Biochemist: The target is a lipase from Actinomycetes, or possibly one domain of it: MSAQSASAQTTESAAAAQNPVIFVHGYGGAADDVSAIKQSFLDAGYSADQIHSLDFPNEQVNETTAQQLSTTVNSVLTQSGASKVDVIGFSMGSLSSRYYLKNLGGTAKVEHFASIAGANHGTASANWCWIITSDKACPQMAPGSTFLKNLNADDETPGTTTQYATWASHSDGTISPPESIQLEGAANHWTAEDTDHVGTLTNPAVQRDVIAFFGAAG

The starting design is a 69-residue minibinder: QLPGLTFAEMFNLFLQLIERYRRGEITLDELYAMLNELYDGANFKSEADRDRFDEFYREMAGFFRMRQQ

This is the structural model for those sequences.
């Protein structure tokens, strides 16, 4: 009798109560960035077909990515039979996801939103977008952009059935200042150890906290 | 040794390298390496010029980190 048999059954039973998860990558990233967190979710009892990653081009504005997220959420709900999904937004992916939640009816379909090192109030680093690149997504992260003003107006954590949490490192180095990551109305967390921007995503303690936030055993 | 540069003069040297990237002559990774070498070798006309450019440079480094995911 293998330990895998006993573990797999216990793990599979817990995962049957869990929502499908959709990962939204950041600026400059790719759908495969979900690999940074995938093993932790598998270890916690998720099956591979419950873990999804949105694929979209780097130059795409956040509103368009949010529309693709909406389409993906609908497809995942139909295919899985689940009533809700959980969403992880990393870095700029937090902005795309929040646009979906606020403007595209996402709060009816998302039970938990986890923002990992999200550029939620922008970053001084994005002030360079106009100089270096011609893409239209990068400038949306500049402090004071019209996109951010509209996204953050009124209620940063809309809806009554969606729960919001954030994870930030004081040493992020990419989101400046790192307090920009926090959302009013969310459960906001600082990492116990200094991590850089990508290090917050790969941090095992952060991954464990996100899994617990989604209601799975870590 | 080279004459000290103002903030604007150093920034203009940065823009020349950035334009090479925008024209496709160098990659983004090559751009970042070249900007770092230019900054590391910089001799500024005054401490005030260096302090202003250091702040600007930190923001630029943050941009490249965003791109690296």
């Amino acid at each position: 009798m293998s330990a895998q048999s006993a573990s797999a059954q216990t793990t599979e039973s817990a995962a049957a109560a869990q929502n499908p998860v959709i990962f939204v990558h950041g600026y400059g990233g790719a759908a495969d960035d979900v690999s940074a967190i995938k093993q932790s979710f598998l270890d916690a009892g998720y099956s591979a077909d419950q873990i999804h990653s949105l694929d979209f081009p780097n130059e795409q504005v956040n509103e368009t990515t949010a529309q693709q997220l909406s389409t993906t959420v609908n497809s995942v709900l139909t295919q899985s039979g689940a009533s809700k999904v959980d969403v992880i937004g990393f870095s700029m992916g937090s902005l795309s996801s929040r646009y979906y939640l606020k403007n595209l009816g996402g709060t009816a379909k998302v039970e938990h939103f986890a923002s990992i090192a999200g550029a939620n109030h922008g970053t001084a680093s994005a002030n360079w977008c106009w100089i270096i690149t011609s893409d239209k997504a990068c400038p949306q992260m500049a402090p004071g952009s019209t996109f951010l003003k509209n996204l953050n107006a009124d209620d940063e954590t809309p809806g009554t059935t969606t729960q919001y949490a954030t994870w930030a490192s004081h040493s992020d180095g990419t989101i400046s200042p790192p307090e920009s990551i926090q959302l009013e109305g969310a459960a906001n967390h600082w990492t116990a150890e200094d991590t850089d921007h990508v290090g917050t995503l790969t941090n095992p303690a952060v991954q464990r906290d996100v899994i617990a936030f989604f209601g799975a055993a870590g | 040794q080279l004459p000290g540069l103002t903030f604007a003069e150093m920034f203009n040297l940065f823009l020349q390298l950035i334009e090479r990237y925008r024209r496709g002559e160098i990659t983004l990774d090559e751009l970042y390496a070249m900007l770092n070498e230019l900054y590391d070798g910089a001799n500024f006309k005054s401490e005030a010029d260096r302090d202003r450019f250091d702040e600007f440079y930190r923001e630029m480094a943050g941009f490249f980190r965003m791109r690296q995911q």

Where do they meet?

Structural biologist: The site includes the target's helical residues Ala124, Trp128, Ile131, Ile132 and Met141, with loops carrying Tyr27, Gly173 and Thr174. The binder approaches with helices 1 and 3. All structures and binding outcomes here are computed, not measured. Each variant changes the baseline, meaning the best binder so far.

Biochemist: What does p.Leu28Tyr/p.Phe56Asp/p.Arg67Phe do?

Structural biologist: In helix 3, Phe56 rests on target Trp128 and Arg67 on target Tyr27; Leu28, in helix 2, has no steady partner. The variant is predicted to be harmless but no better, so the baseline stays. Asp56 still meets Trp128, and Phe67 reaches target Tyr27 and Gly28. Neither original side chain seems essential.

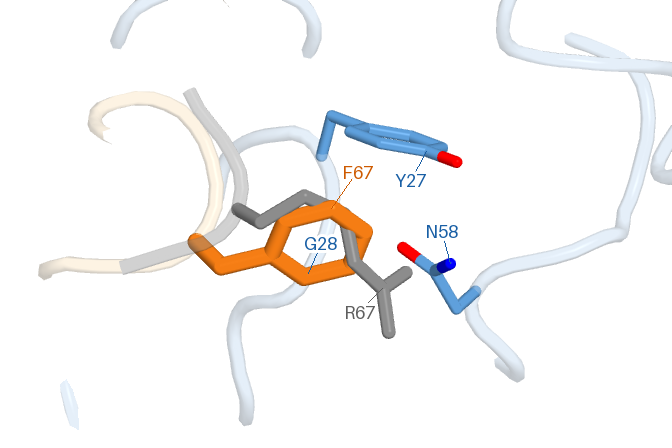
The p.Arg67Phe change beside target Tyr27, Gly28 and Asn58, with the old side chain gray, the new one orange and target residues blue. In every panel, a dashed line is a polar contact in that particular model; only those that persist from model to model count as bonds in the text.

Biochemist: And p.Met66Ala/p.Arg67Leu?

Structural biologist: Met66, in helix 3, lies against target Ser125, Ala126, Met141 and Thr174, while Arg67 meets Tyr27. The result is a large predicted loss, with no reliable binding arrangement. Alanine may leave methionine's niche empty, though Leu67 could contribute.

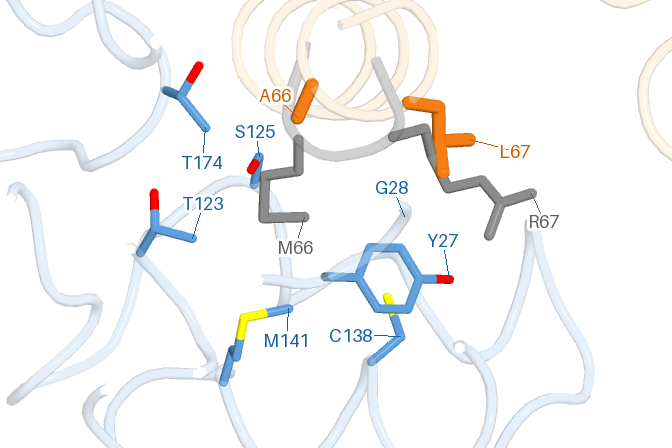
The p.Met66Ala/p.Arg67Leu changes near target Tyr27, Met141 and Thr174.

Biochemist: What about p.Arg22Ala/p.Arg65Val/p.Arg67Asn/p.Gln69Leu?

Structural biologist: Arg22, in helix 1, grazes the target around Ile132. Arg65 hydrogen-bonds to the target's Gly173 backbone, and Arg67 and the terminal Gln69 touch target Tyr27 and Gly28, respectively. This variant badly underperforms in silico and cannot be placed with confidence. Valine's inability to make Arg65's side-chain hydrogen bonds is one possible cause.

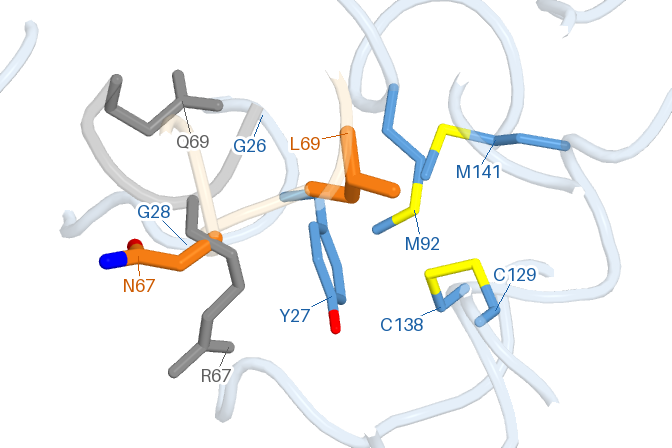
The p.Arg67Asn/p.Gln69Leu changes, overlaid on the baseline's pose, near target Gly26, Tyr27 and Gly28.

Biochemist: How does p.Ile18Thr/p.Met66Phe fare?

Structural biologist: Ile18, in helix 1, sits against target Ile131 and Ile132, and Met66 occupies its niche by target Met141. The pair is predicted to impair binding, and its placement is uncertain. Threonine brings a hydroxyl to a greasy patch, while a rigid ring may fit less easily than methionine.

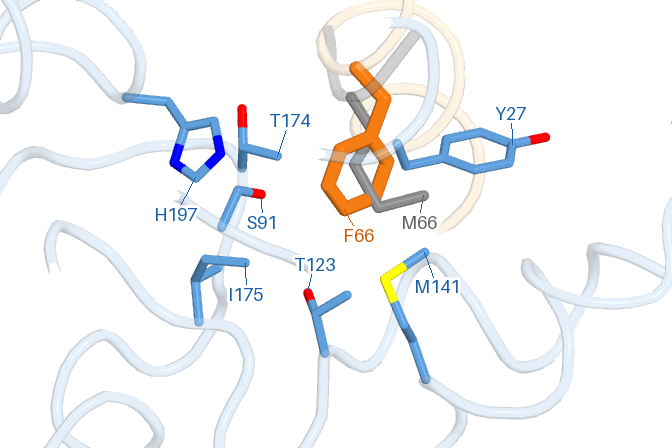
The p.Met66Phe change near target Tyr27, Met141 and Thr174.

Biochemist: And p.Phe11Gln/p.Met60Gln/p.Gln69Asn?

Structural biologist: Phe11, in helix 1, brushes target Trp128 and Ile131. Met60, in helix 3, leans on Trp128, and Gln69 touches target Gly28. A large loss is predicted, without a trustworthy pose. Polar amides probably make poor neighbours for the tryptophan, and might also loosen the binder's fold.

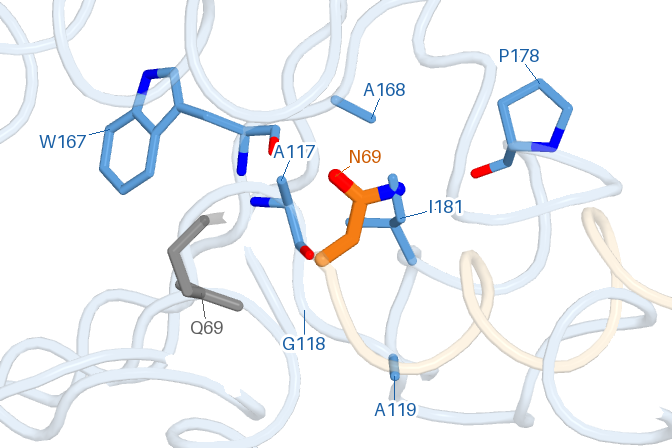
The p.Gln69Asn change, overlaid on the baseline's pose, with target Trp167, Pro178 and Ile181.

Biochemist: What happens with p.Met60Leu/p.Met66Ala?

Structural biologist: The first methionine contacts target Trp128, the second target Met141 and its neighbours. Replacing both is predicted to be very harmful, and no dependable complex emerges. Ala66 recurs in a heavy loss, which casts suspicion on it without isolating it.

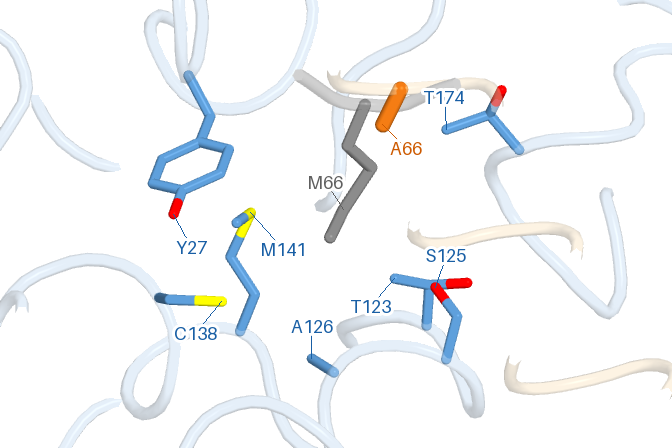
The p.Met66Ala change near target Ser125, Ala126, Met141 and Thr174.

Biochemist: And p.Asn12Gln/p.Arg67Ala?

Structural biologist: Asn12, in helix 1, has no regular target contact, and Arg67 lies on target Tyr27. This variant outperforms in silico and becomes the baseline. Ala67 still touches Tyr27, as binder Phe63 now does, and binder Arg22 gains packing on target Ile132 and a hydrogen bond to the Thr133 backbone. Trimming the arginine may let the binder settle differently, but Gln12 could share the credit.

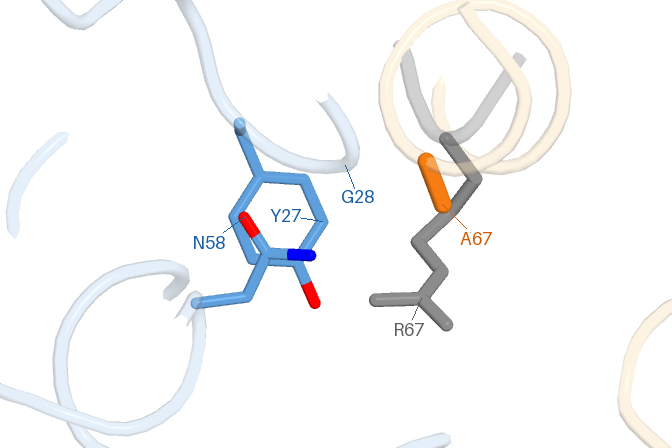
The p.Arg67Ala change near target Tyr27, Gly28 and Asn58.

Biochemist: From there, what does p.Ile18Thr/p.Phe56Ile/p.Arg65Met/p.Gln69Phe do?

Structural biologist: Ile18 meets target Ile131 and Ile132, Phe56 meets Trp128, and Arg65 bonds to the Gly173 backbone. Gln69 now bonds to the target's Tyr27 backbone and touches Phe90. The combination gives a predicted loss. Ile56 keeps Trp128, and Phe69 reaches target Asp33, Phe90 and Val198, but Thr18 loses Ile132. The hydrogen bonds at 65 and 69 vanish, as does Arg22's to Thr133. The added hydrophobic contact apparently cannot compensate.

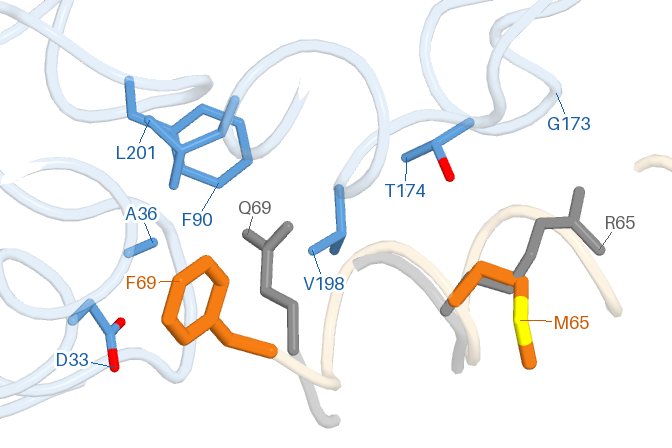
The p.Arg65Met/p.Gln69Phe changes near target Asp33, Phe90, Gly173 and Val198.

Biochemist: What about p.Phe11Glu/p.Ile18Ala/p.Arg22Glu/p.Phe63Met?

Structural biologist: Phe11 and Ile18 together cover target Trp128, Ile131 and Ile132, and Arg22 bonds to the Ile131 and Thr133 backbone. Phe63, in helix 3, nestles among target Tyr27, Cys129, Ile132, Thr133 and Cys138. The variant underperforms in silico. Glu11 and Ala18 only skim the target, Glu22 disengages, and Met63 shifts toward Ser125 and Trp128. Helix 1 seems to lose its grip, since glutamate can neither cover a greasy surface well nor donate to backbone carbonyls.

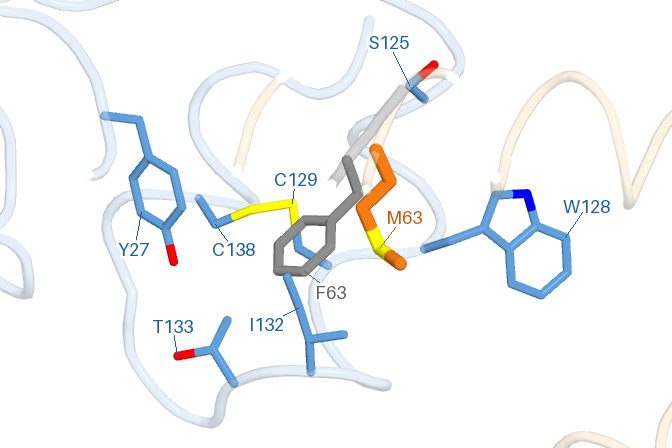
The p.Phe63Met change among target Trp128, Cys129, Ile132 and Cys138.

Biochemist: And p.Tyr32Glu/p.Asn43Thr/p.Glu59Asp/p.Met60Leu?

Structural biologist: Tyr32, in helix 2, and Asn43, in a loop, lack steady target contacts. In helix 3, Glu59 touches target Ala124 and hydrogen-bonds to Trp128, while Met60 now meets Ile132. This is a predicted gain, and the whole set carries forward. Asp59 packs against Ala124 and Trp128 and bonds to target Asn127; Leu60 keeps Ile132. The shorter acid may suit this polar edge. Leu60 being tolerated here also points to Ala66 as the problem in their earlier pairing.

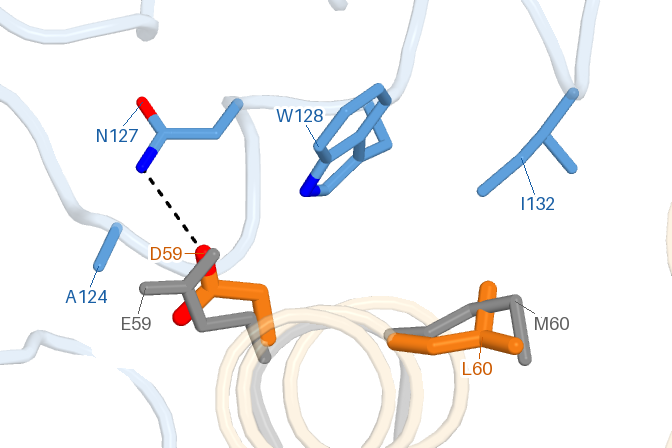
The p.Glu59Asp/p.Met60Leu changes beside target Ala124, Asn127, Trp128 and Ile132.

Biochemist: How does p.Tyr21Lys/p.Phe63Leu/p.Met66Phe compare?

Structural biologist: Tyr21, in helix 1, rests on target Ile132. Phe63 spans Cys129, Ile132, Thr133 and Cys138, and Met66 retains its niche, now including Tyr27. The changes are predicted to be harmful. Lys21 bonds to the Ile132 backbone, but binder Ile18 and Arg22 stop packing on that residue. Leu63 gives up Thr133 and Cys138, as Met63 did, suggesting that reaching them takes the ring. Phe66 keeps Met141 and Thr174 but leaves Ser125 and Ala126.

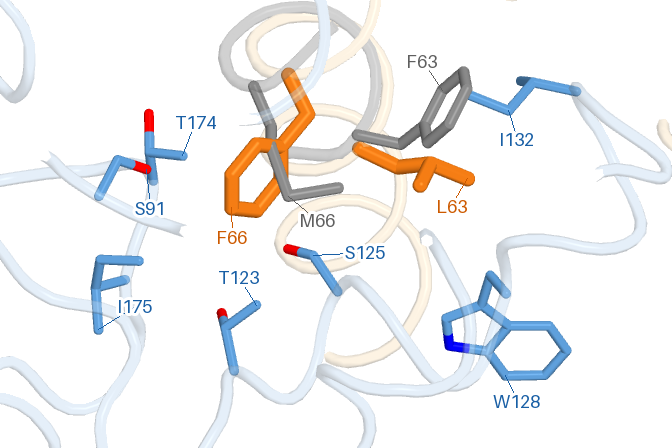
The p.Phe63Leu/p.Met66Phe changes near target Ser125, Trp128, Ile132 and Thr174.

Biochemist: What does p.Ile18Tyr/p.Ala67Val do?

Structural biologist: Ile18 bridges target Ile131 and Ile132, and Ala67 touches Tyr27. Binding is predicted to suffer greatly. Tyr18 holds only Ile132, and Val67 hardly reaches Tyr27. Binder Phe7, Phe11 and Phe14 gain contacts while Tyr21 and Arg22 come off Ile132, so the larger ring may displace helix 1.

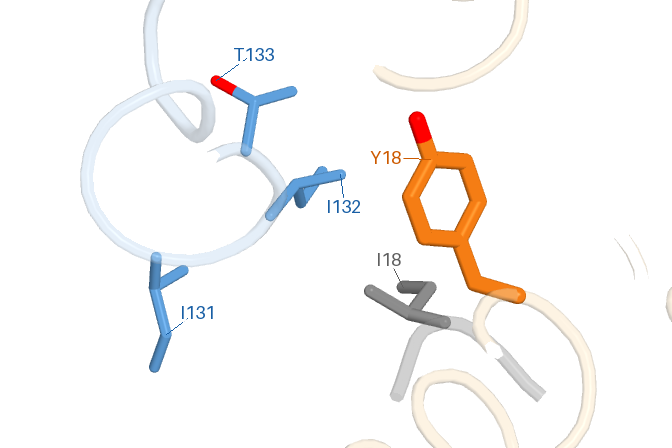
The p.Ile18Tyr change beside target Ile131, Ile132 and Thr133.

Biochemist: And p.Ile18Val/p.Gly62Ala?

Structural biologist: Ile18 has those same two partners, and Gly62, in helix 3, lightly touches target Ser125 and Thr174. These small changes bring a large predicted loss. Val18 loses Ile131, and the hydrogen bonds from binder Arg22 to target Thr133 and from binder Asp59 to target Asn127 disappear. Valine may be too short, or alanine's methyl may hinder close approach, although Ala62 makes only faint contact.

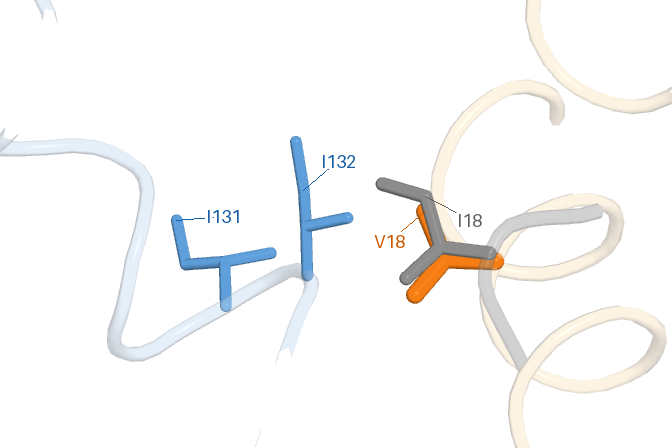
The p.Ile18Val change beside target Ile131 and Ile132.

Biochemist: What about p.Met34Glu/p.Asp59Glu/p.Gly62Ala/p.Met66Ala?

Structural biologist: Met34, in helix 2, has no steady partner. Asp59 bonds to target Asn127, Gly62 skims Ser125 and Thr174, and Met66 fills the space by Met141. The variant underperforms severely in silico, with no convincing pose. Both alanines have appeared in large losses before, and an emptied niche at 66 is again a plausible cause.

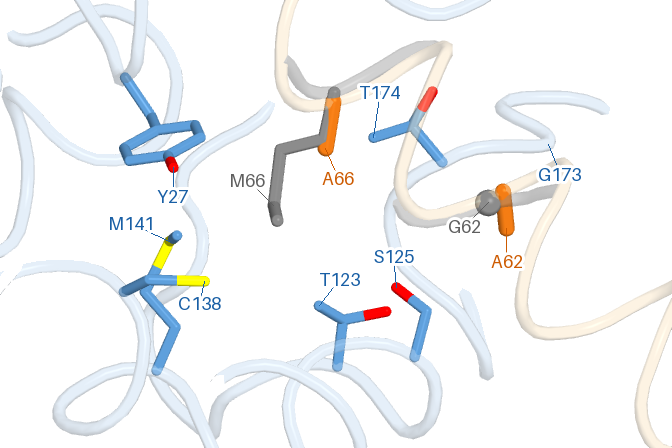
The p.Gly62Ala/p.Met66Ala changes near target Ser125, Met141, Gly173 and Thr174.

Biochemist: And p.Leu15Lys/p.Met66Glu?

Structural biologist: Leu15, in helix 1, only brushes target Ile131, whereas Met66 is surrounded by Tyr27, Ser125, Ala126, Met141 and Thr174. The pair is predicted to impair binding sharply, leaving the arrangement unresolved. Glutamate has roughly methionine's reach, but burying its charge is probably costly. Lys15 also puts charge near a hydrophobic surface.

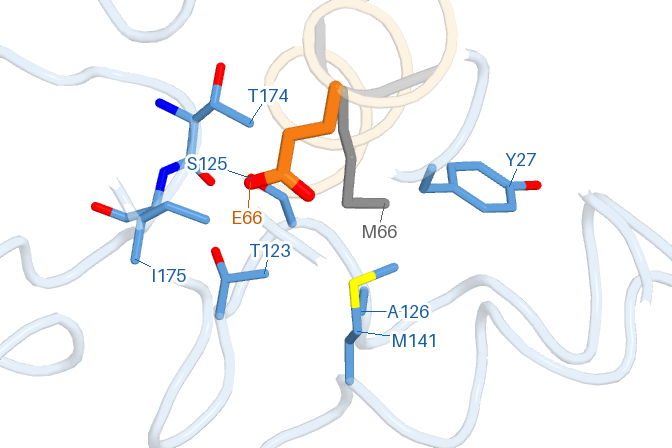
The p.Met66Glu change, overlaid on the baseline's pose, near target Tyr27, Met141 and Thr174.

Biochemist: How does p.Asp59Tyr/p.Leu60Ile/p.Ala67Asp fare?

Structural biologist: Asp59 contacts target Ala124, Asn127 and Trp128, Leu60 meets Ile132, and Ala67 meets Tyr27. The predicted loss is large, and no pose is credible. Tyrosine might crowd the edge, while isoleucine and aspartate both favor helices less than the residues they replace.

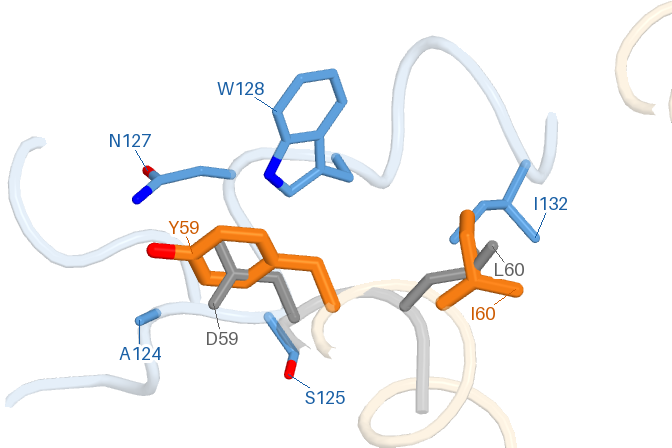
The p.Asp59Tyr/p.Leu60Ile changes near target Asn127, Trp128 and Ile132.

Biochemist: What happens with p.Leu17Val/p.Phe56Met/p.Met66Leu?

Structural biologist: Leu17, in helix 1, makes no lasting target contact. Phe56 lies on target Trp128, and Met66 sits in its usual niche. This variant is predicted to improve binding and becomes the baseline. Met56 packs on Trp128 and adds a backbone hydrogen bond to it. Binder Phe14 and Leu60 also join Trp128, and Phe11 gains Ile131, although Asp59's bond to Asn127 goes. Leu66 keeps just Met141 and Thr174. Leucine seems to supply enough nonpolar bulk without a rigid ring, and closer wrapping of Trp128 may explain the gain.

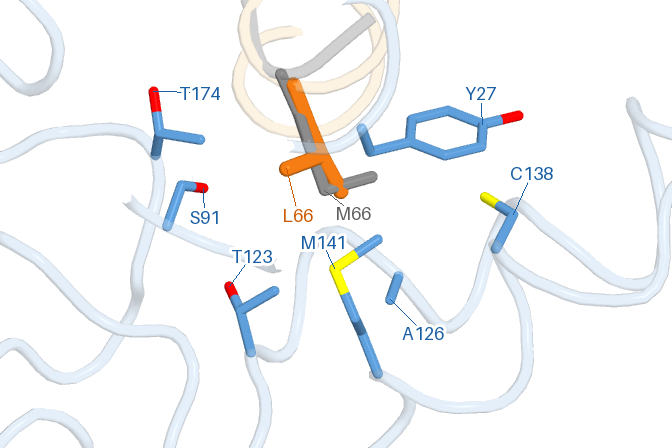
The p.Met66Leu change near target Tyr27, Met141 and Thr174.

Biochemist: And p.Phe7Thr/p.Gln68Lys?

Structural biologist: Neither Phe7, in helix 1, nor Gln68, in helix 3, steadily touches the target. The pair is predicted to be helpful and is kept. Thr7 and Lys68 have no steady partners either, so contacts do not explain the gain.

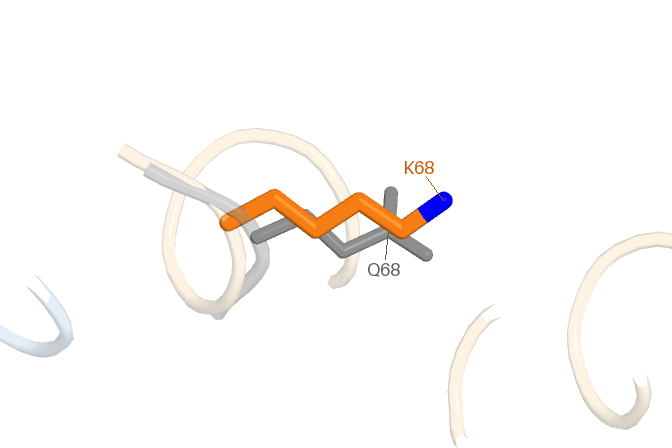
The p.Gln68Lys change, with no target residue close enough to be drawn.

Biochemist: Which design comes out best overall?

Structural biologist: That last variant, which far outperforms the start in silico and has a confidently predicted interface. Its sequence is: QLPGLTTAEMFQLFLQVIERYRRGEITLDELEAMLNELYDGATFKSEADRDRFDEMYRDLAGFFRLAKQ

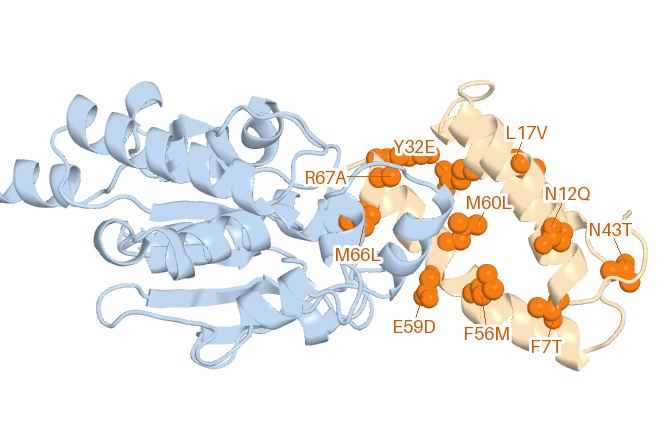
The final complex, with the target pale blue, the binder pale orange and side chains that differ from the start as orange spheres.

Biochemist: So what does this target want from a binder?

Structural biologist: The predictions favor hydrophobic cover for target Trp128, Ile131 and Ile132, supplied by binder Phe11, Phe14, Ile18, Tyr21, Met56 and Leu60. They favor an aromatic ring at binder position 63, reaching target Cys129 and Cys138, and a medium-sized nonpolar residue, leucine or methionine, at 66 against target Met141 and Thr174. Long hydrogen-bond donors suit the edges: binder Arg22 to the target's Ile132 and Thr133 backbone, and Arg65 to Gly173 and Thr174. Aspartate at 59 and alanine at 67 accompany gains.

Changes always come in groups, so individual effects remain inferences. Still, the predictions argue against replacing binder Ile18 or Phe63, putting polar residues at 11, enlarging Gly62, removing Arg22 or Arg65, or placing alanine, phenylalanine or glutamate at 66.